# Designing a minibinder against ribose 5-phosphate isomerase B

This site on bacterial ribose 5-phosphate isomerase B poses a problem of mixed chemistry. Small nonpolar side chains lie among glutamine, histidine and charged residues, so a binder must cover greasy surface without stranding polar groups away from water.

Target sequence: MKISISADTLLGVSSKIPEWVRERGHTVLVHGALALRDNADWVAASVQAALDVAEGRADQAIVCCTTGTGATIAANKIPGVRAALCNDAYTAAGARRWNNANAMGISLRMVSESQMKEMLDAWFQTENDGSQSASLARLDSLDDAMAVRP

Starting 64-residue binder: DEYDGLTVEELEAKLVEVVAEYREVRARGSDDPAKGQELIERIFDIAGRIKKLKEKLAAARRRQ

Predicted complex (target, then binder):
């Protein structure tokens, strides 16, 4: 697959995630600090990775910031992107299995190297099982339903 | 600068142009992260100017 990866800093696991994704058989696009090799705005970095998914340049995104919360929020502003903040292999698998997430949010403060590798394995080895299809359809229609304005 | 003095409509037209340029740069498949970053920052700059002008216009209407 093609994976778009963004981070606002080079600290923690961020600089190593592209290598670990490539080792798992994927090609990568990089944004923010990973591309500029310096700190970057978390909104601009995360939005670029999310746009790669929404516009078909990537199949999935990994969006990183210190807490992971900002990157996840920013990615979810892009229509067609479903970002989930994940903190371990179980939440990474659940985001795929039940939520059909196409973007993984990462806390650079909280996620260790071993956890990140376990999360990548769980994420790439788990497929959506269809069990939440009705709820996901409601989520997908939300933008249209709430865009009705006078 | 280039955006000073423009109307909301003129800024919105500029935004469409810059978004189209961003998409074109990204579609070429070239690894030019500096250009992509520059264009995304311009998008935010223009969008921010539009928001501020809309707020200023709304405030002026409330005084009338």
């Amino acid at each position: 697959m093609k994976i778009s990866i963004s981070a606002d800093t080079l600290l923690g696991v961020s600089s190593k995630i592209p290598e670990w994704v490539r080792e798992r058989g994927h090609t990568v696009l990089v944004h923010g600090a990973l591309a500029l090799r310096d700190n970057a705005d978390w909104v601009a970095a995360s939005v670029q990775a999310a746009l790669d998914v929404a516009e078909g340049r990537a199949d999935q995104a990994i969006v990183c910031c210190t807490t992971g919360t900002g990157a996840t929020i920013a990615a979810n502003k892009i229509p067609g992107v479903r970002a989930a903040l994940c903190n371990d292999a179980y939440t990474a698998a659940g985001a795929r299995r039940w939520n059909n997430a196409n973007a993984m949010g990462i806390s650079l403060r909280m996620v260790s190297e071993s956890q990140m590798k376990e999360m990548l394995d769980a994420w790439f080895q788990t497929e959506n099982d269809g069990s939440q299809s009705a709820s996901l359809a409601r989520l997908d229609s939300l933008d249209d339903a709430m865009a009705v304005r006078p | 600068d280039e955006y000073d003095g423009l109307t909301v409509e003129e800024l919105e037209a500029k935004l469409v142009e810059v978004v189209a340029e961003y998409r074109e740069v990204r579609a070429r498949g070239s690894d030019d992260p500096a250009k992509g970053q520059e264009l995304i920052e311009r998008i935010f700059d223009i969008a921010g100017r539009i928001k501020k002008l809309k707020e200023k216009l709304a405030a002026a209407r409330r005084r009338q």

All structures and effects on binding here were computed, not measured.

At the start, the binder's first helix met the polar residues: Y22 hydrogen-bonded to target Q48, R23 paired with target E55, and R26 reached target H31 and D52. On the second helix, P33, Q37, I40 and F44 lay along target A35, L36, V43, A44 and Q48. Substitutions always refer to the binder.

## 1. R26->L

Carrying R26->L, the binder was predicted to bind far worse than the starting design. The arginine had formed a salt bridge with target D52 and a hydrogen bond to H31, despite lying against the like-charged R57. Leucine can make neither bond, but with no reliable pose the cause remained uncertain.

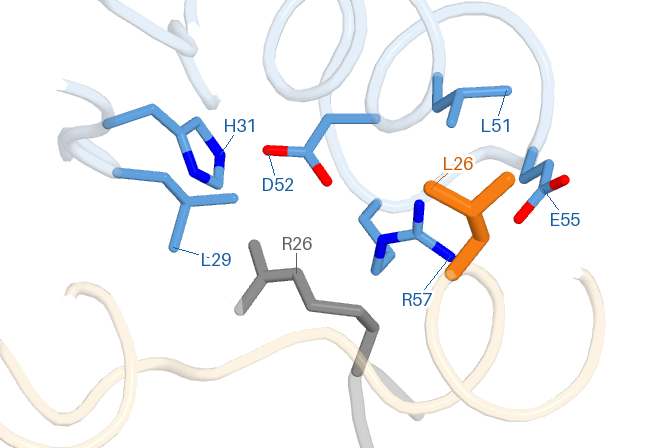
R26->L overlaid on the earlier pose near target H31, D52 and R57, with the old side chain gray, the new one orange and target residues blue. The close-ups each come from a single predicted structure, whose polar contacts are dashed; some don't hold up in repeat predictions, and the text doesn't count them.

## 2. E41->F

E41->F, compared with the running best, was predicted to enhance affinity. The glutamate, on the second helix, had only grazed target D41 and A44, whereas phenylalanine settled against both. Covering nonpolar surface and removing a negative charge near an aspartate probably outweighed binder Q37 losing its hold on target L36 and Q48. This became the running best.

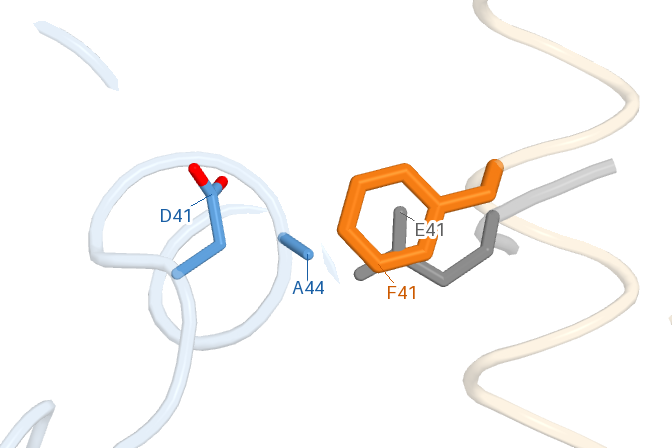
E41->F beside target D41 and A44.

## 3. Q37->W + I40->V + F44->V

Q37->W + I40->V + F44->V greatly weakened predicted binding, and no dependable pose emerged. I40 had rested on target A44 and Q48, and F44 on V43 and A44. Valines may have fallen short of that surface, or tryptophan may have crowded it.

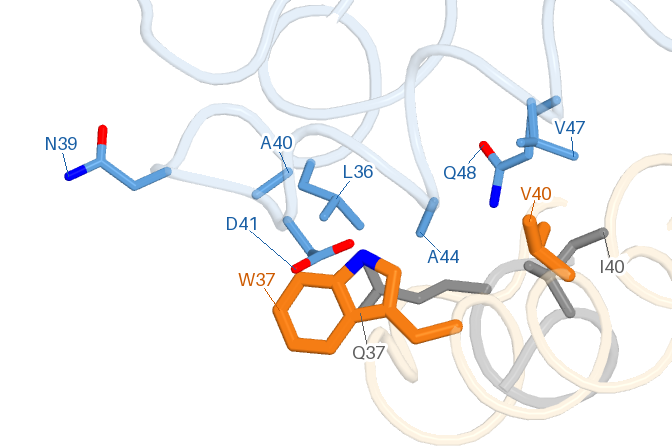
I40->V and Q37->W near target L36, A44 and Q48.

## 4. R26->L

Carrying R26->L, now alongside F41, the binder was predicted to bind worse than the running best. This time it had a pose: leucine kept contact with target R57 but lost the bonds to H31 and D52. Binder F44 gained target V47, while R23 made less contact with E55.

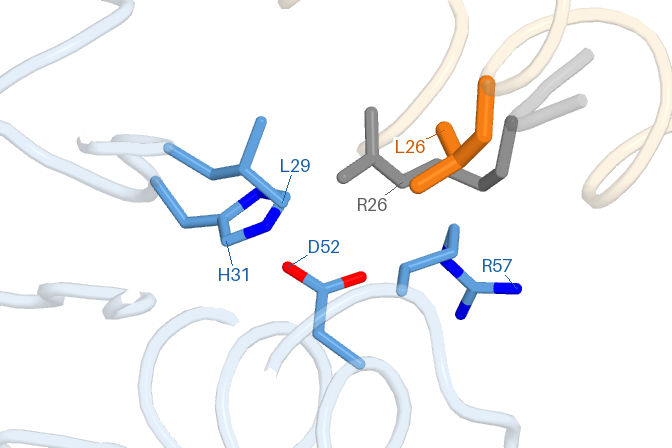
R26->L among target L29, H31, D52 and R57.

## 5. Y22->F + P33->D + Q37->T

Y22->F + P33->D + Q37->T was predicted to reduce affinity sharply. Phenylalanine touched target Q48 and L51 but lacked the hydroxyl that had bonded to Q48. D33 stayed against target A35 and bonded to H31, while T37 remained marginal. Binder R26 shifted from H31 toward target L51, E55 and the Q48 backbone, and I40 left Q48. Disturbed contacts around Q48 were a plausible cause, though no substitution was isolated.

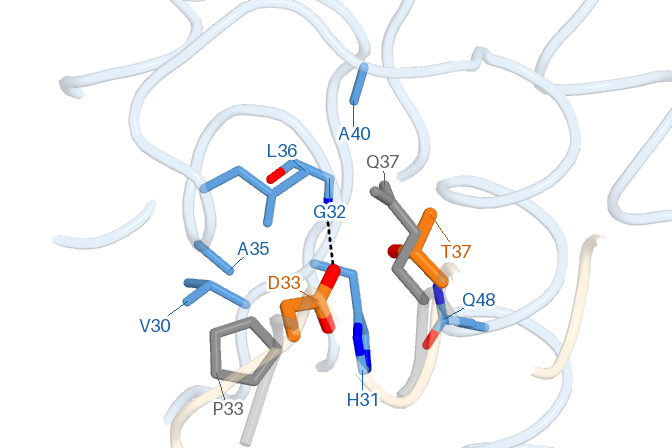
P33->D and Q37->T near target H31, A35, L36 and Q48.

## 6. D31->Y + F44->P

D31->Y + F44->P severely weakened modelled binding and left the binder's placement uncertain. D31, in the loop, had no stable target contact. Proline was the likelier culprit, since it removes the ring covering target V43 and A44 and tends to break helices.

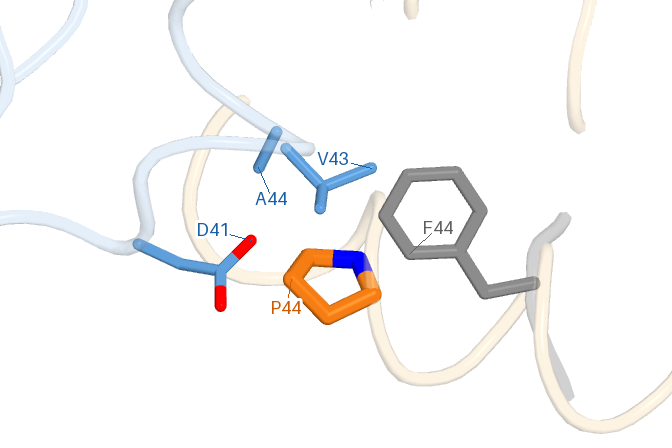
F44->P overlaid on the earlier pose, beside target D41, V43 and A44.

## 7. R26->Y + P33->K

Carrying R26->Y + P33->K, the binder was expected to bind far worse, with no trustworthy pose. Tyrosine could not form the salt bridge to target D52, and flexible lysine replaced a compact ring lying on target A35. Either could have contributed.

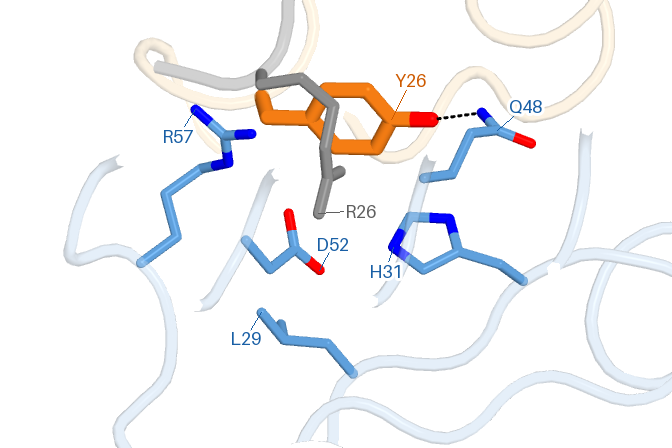
R26->Y near target H31, D52 and R57.

## 8. G36->A + Q37->V

G36->A + Q37->V, compared with the running best, was predicted to reduce affinity greatly, and the pose was unresolved. Both original residues had only brushed target Q48, so lost contacts explain little. The added methyl or the branched valine may have lacked room.

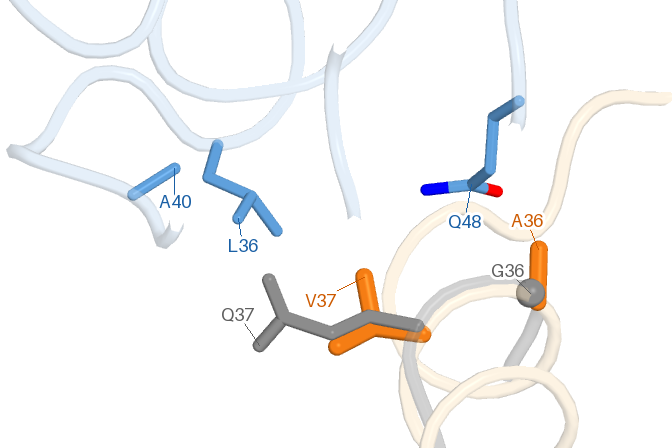
G36->A and Q37->V overlaid on the earlier pose, near target L36, A40 and Q48.

## 9. Y22->F + D31->H

Y22->F + D31->H greatly weakened predicted binding, yielding no reliable placement. As in design 5, binder position 22 lost the hydroxyl that bonded to target Q48. That recurrence suggests the bond mattered, although the loop substitution could also have contributed.

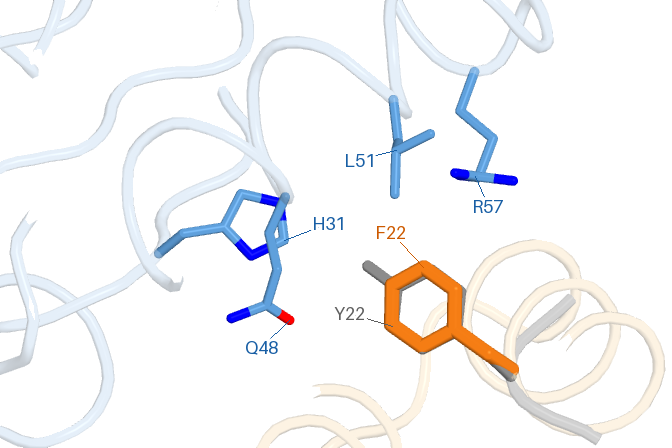
Y22->F overlaid on the earlier pose, near target H31, Q48 and L51.

## 10. R26->I

Carrying R26->I, the binder was predicted to bind about as well as the running best, which stayed in place. Like leucine, isoleucine touched target R57 and gave up H31 and D52, while binder F44 gained target V47. The salt bridge thus seemed dispensable, and the contacts do not explain why leucine fared worse.

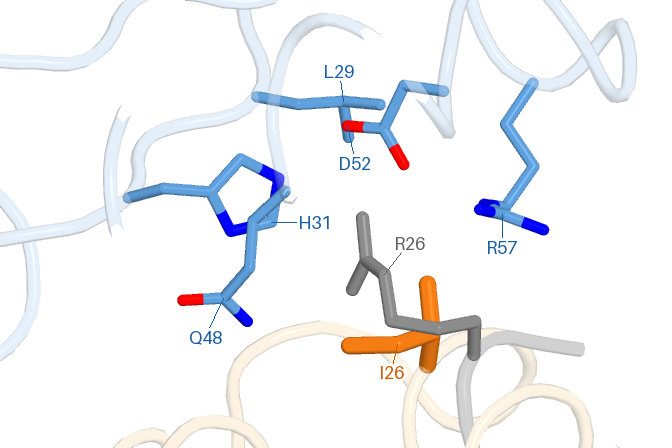
R26->I near target H31, D52 and R57.

## 11. S30->N + A34->F + Q37->N

S30->N + A34->F + Q37->N was predicted to enhance affinity and became the running best. In the loop, S30 had made no lasting contact, but N30 hydrogen-bonded to the backbone of target V30. F34 lay against target L36, which alanine had scarcely reached. N37, shorter than glutamine, restored a hydrogen bond to target Q48. Each side chain suited its partner chemically, but the credit belongs to the set.

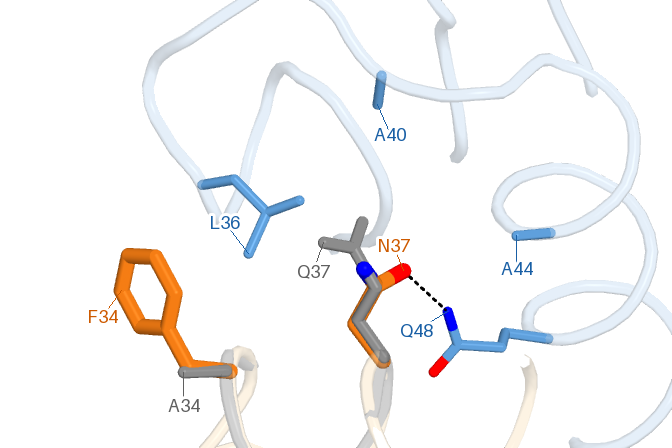
Q37->N and A34->F near target L36 and Q48.

## 12. N37->T + I40->Y + F44->Y

N37->T + I40->Y + F44->Y sharply weakened computed binding, with no credible pose. The amide bonded to target Q48 was gone, and larger, more polar side chains replaced those over target V43 and A44. Crowding or buried hydroxyls may have added to the cost.

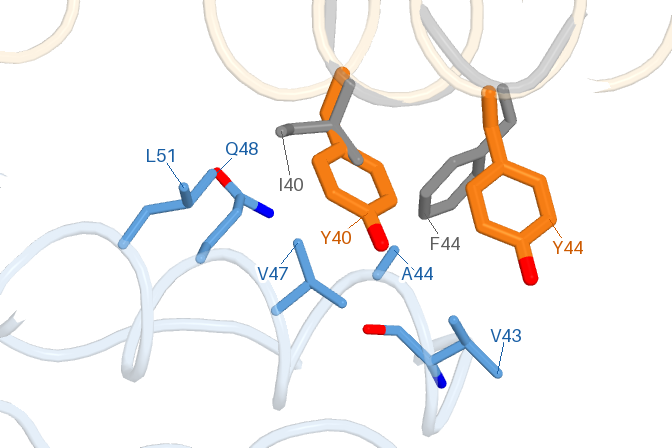
I40->Y and F44->Y overlaid on the earlier pose, near target V43, A44 and Q48.

## 13. V19->K + F34->V

Carrying V19->K + F34->V, the binder was predicted to bind better, making it the running best. Position 19, on the first helix, had no steady target contact before or after, and V34 only skimmed target L36. Binder N30 took over from R26 in hydrogen-bonding to target H31. The contacts do not clearly explain the gain, but a ring at 34 appeared unnecessary.

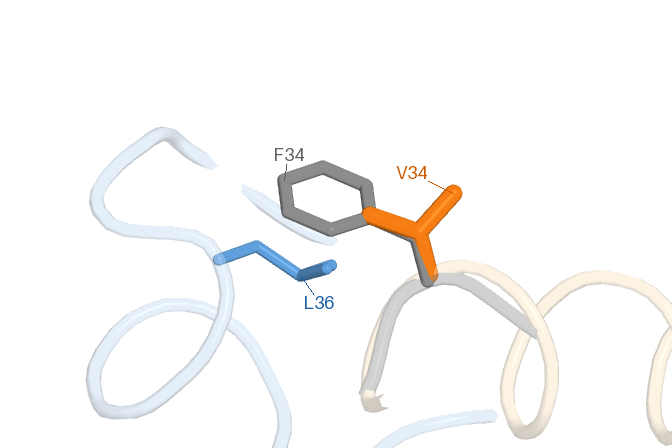
F34->V beside target L36.

## 14. Y22->L + I40->K + F41->V

Y22->L + I40->K + F41->V, compared with the running best, was predicted to reduce affinity drastically, and no pose could be trusted. The set removed the hydroxyl bonded to target Q48, put a charge near target A44 and shrank the side chain covering target D41. Any of these could have hurt.

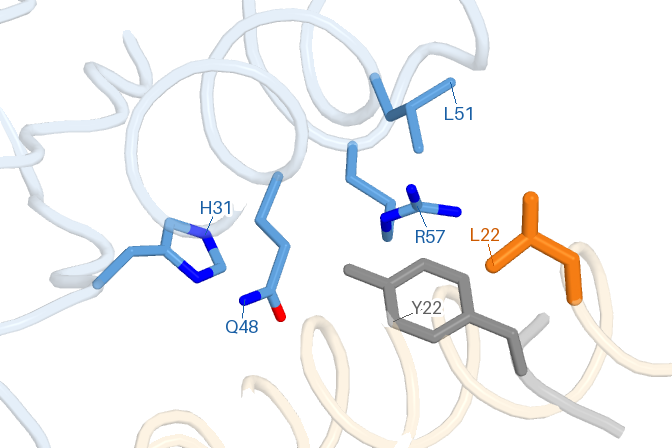
Y22->L overlaid on the earlier pose, near target H31, Q48 and L51.

## 15. G36->E + F41->W + F44->L

G36->E + F41->W + F44->L weakened predicted binding. E36 only grazed target H31 and Q48, W41 kept target D41 but lost A44, and L44 kept A44 but lost V43. Binder Y22 left target Q48 and N30 lost its bond to H31. New contacts of N30 with target L29 and N37 with L36 apparently did not compensate.

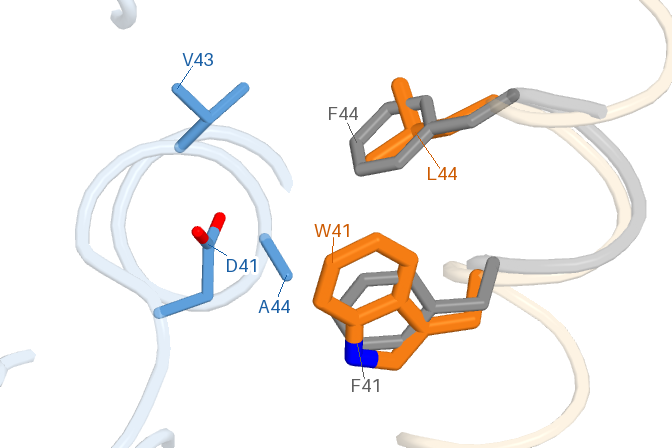
F41->W and F44->L beside target D41, V43 and A44.

## 16. P33->Y

Carrying P33->Y, the binder was predicted to bind worse than the running best. Proline had touched just target A35; tyrosine also reached H31 and L36 and hydrogen-bonded to Q48 and the G32 backbone. However, binder N30 lost its bonds to target V30 and H31, and Y22 no longer lay against Q48. The larger side chain seemingly gained contacts at its neighbors' expense.

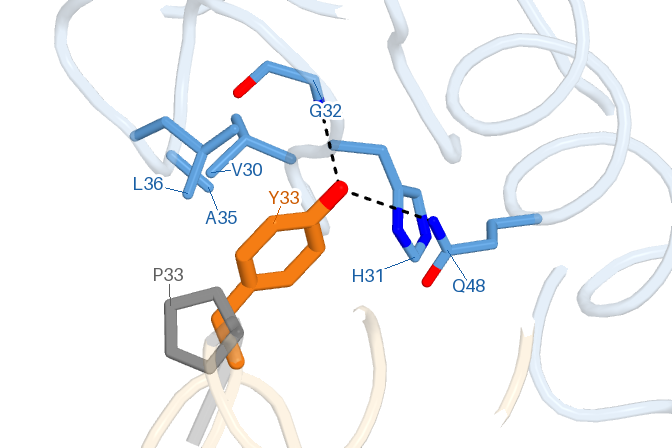
P33->Y among target H31, G32, A35, L36 and Q48.

## The final design

Design 13 was the best overall, carrying V19->K + S30->N + A34->V + Q37->N + E41->F. It had a confidently modelled interface and was predicted to bind far better than the start.

Final sequence: DEYDGLTVEELEAKLVEVKAEYREVRARGNDDPVKGNELIFRIFDIAGRIKKLKEKLAAARRRQ

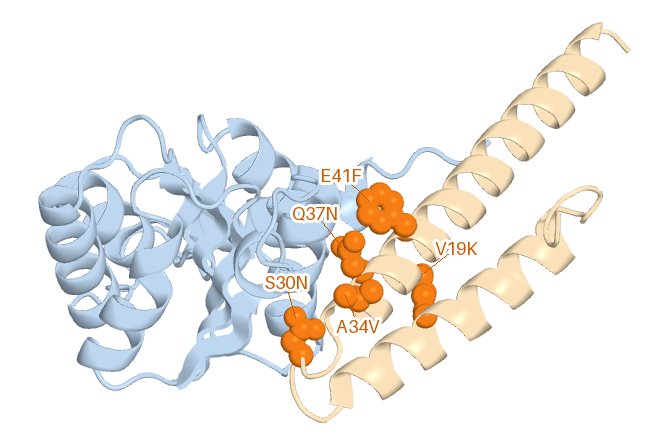
The final complex, with the target pale blue, the binder pale orange and side chains that differ from the start as orange spheres.

## What this target wants

The predictions favor nonpolar cover around target V43 and A44, supplied by binder I40, F41 and F44. Phenylalanine at 41 was the only gain traced to a single substitution. They also favor neutral hydrogen-bonding side chains: Y22 and N37 for target Q48, and N30 for target H31 and the V30 backbone. Binder R23 and R26 paired with target E55 and D52, although isoleucine was tolerated at 26.

The predictions favor keeping P33 compact against target A35, and disfavor tyrosine there or leucine at 26. Designs that removed the Y22 hydroxyl, enlarged G36 or replaced I40 or F44 all fared worse, though always with other substitutions present. Extra contacts are best avoided when they displace the existing hydrogen bonds.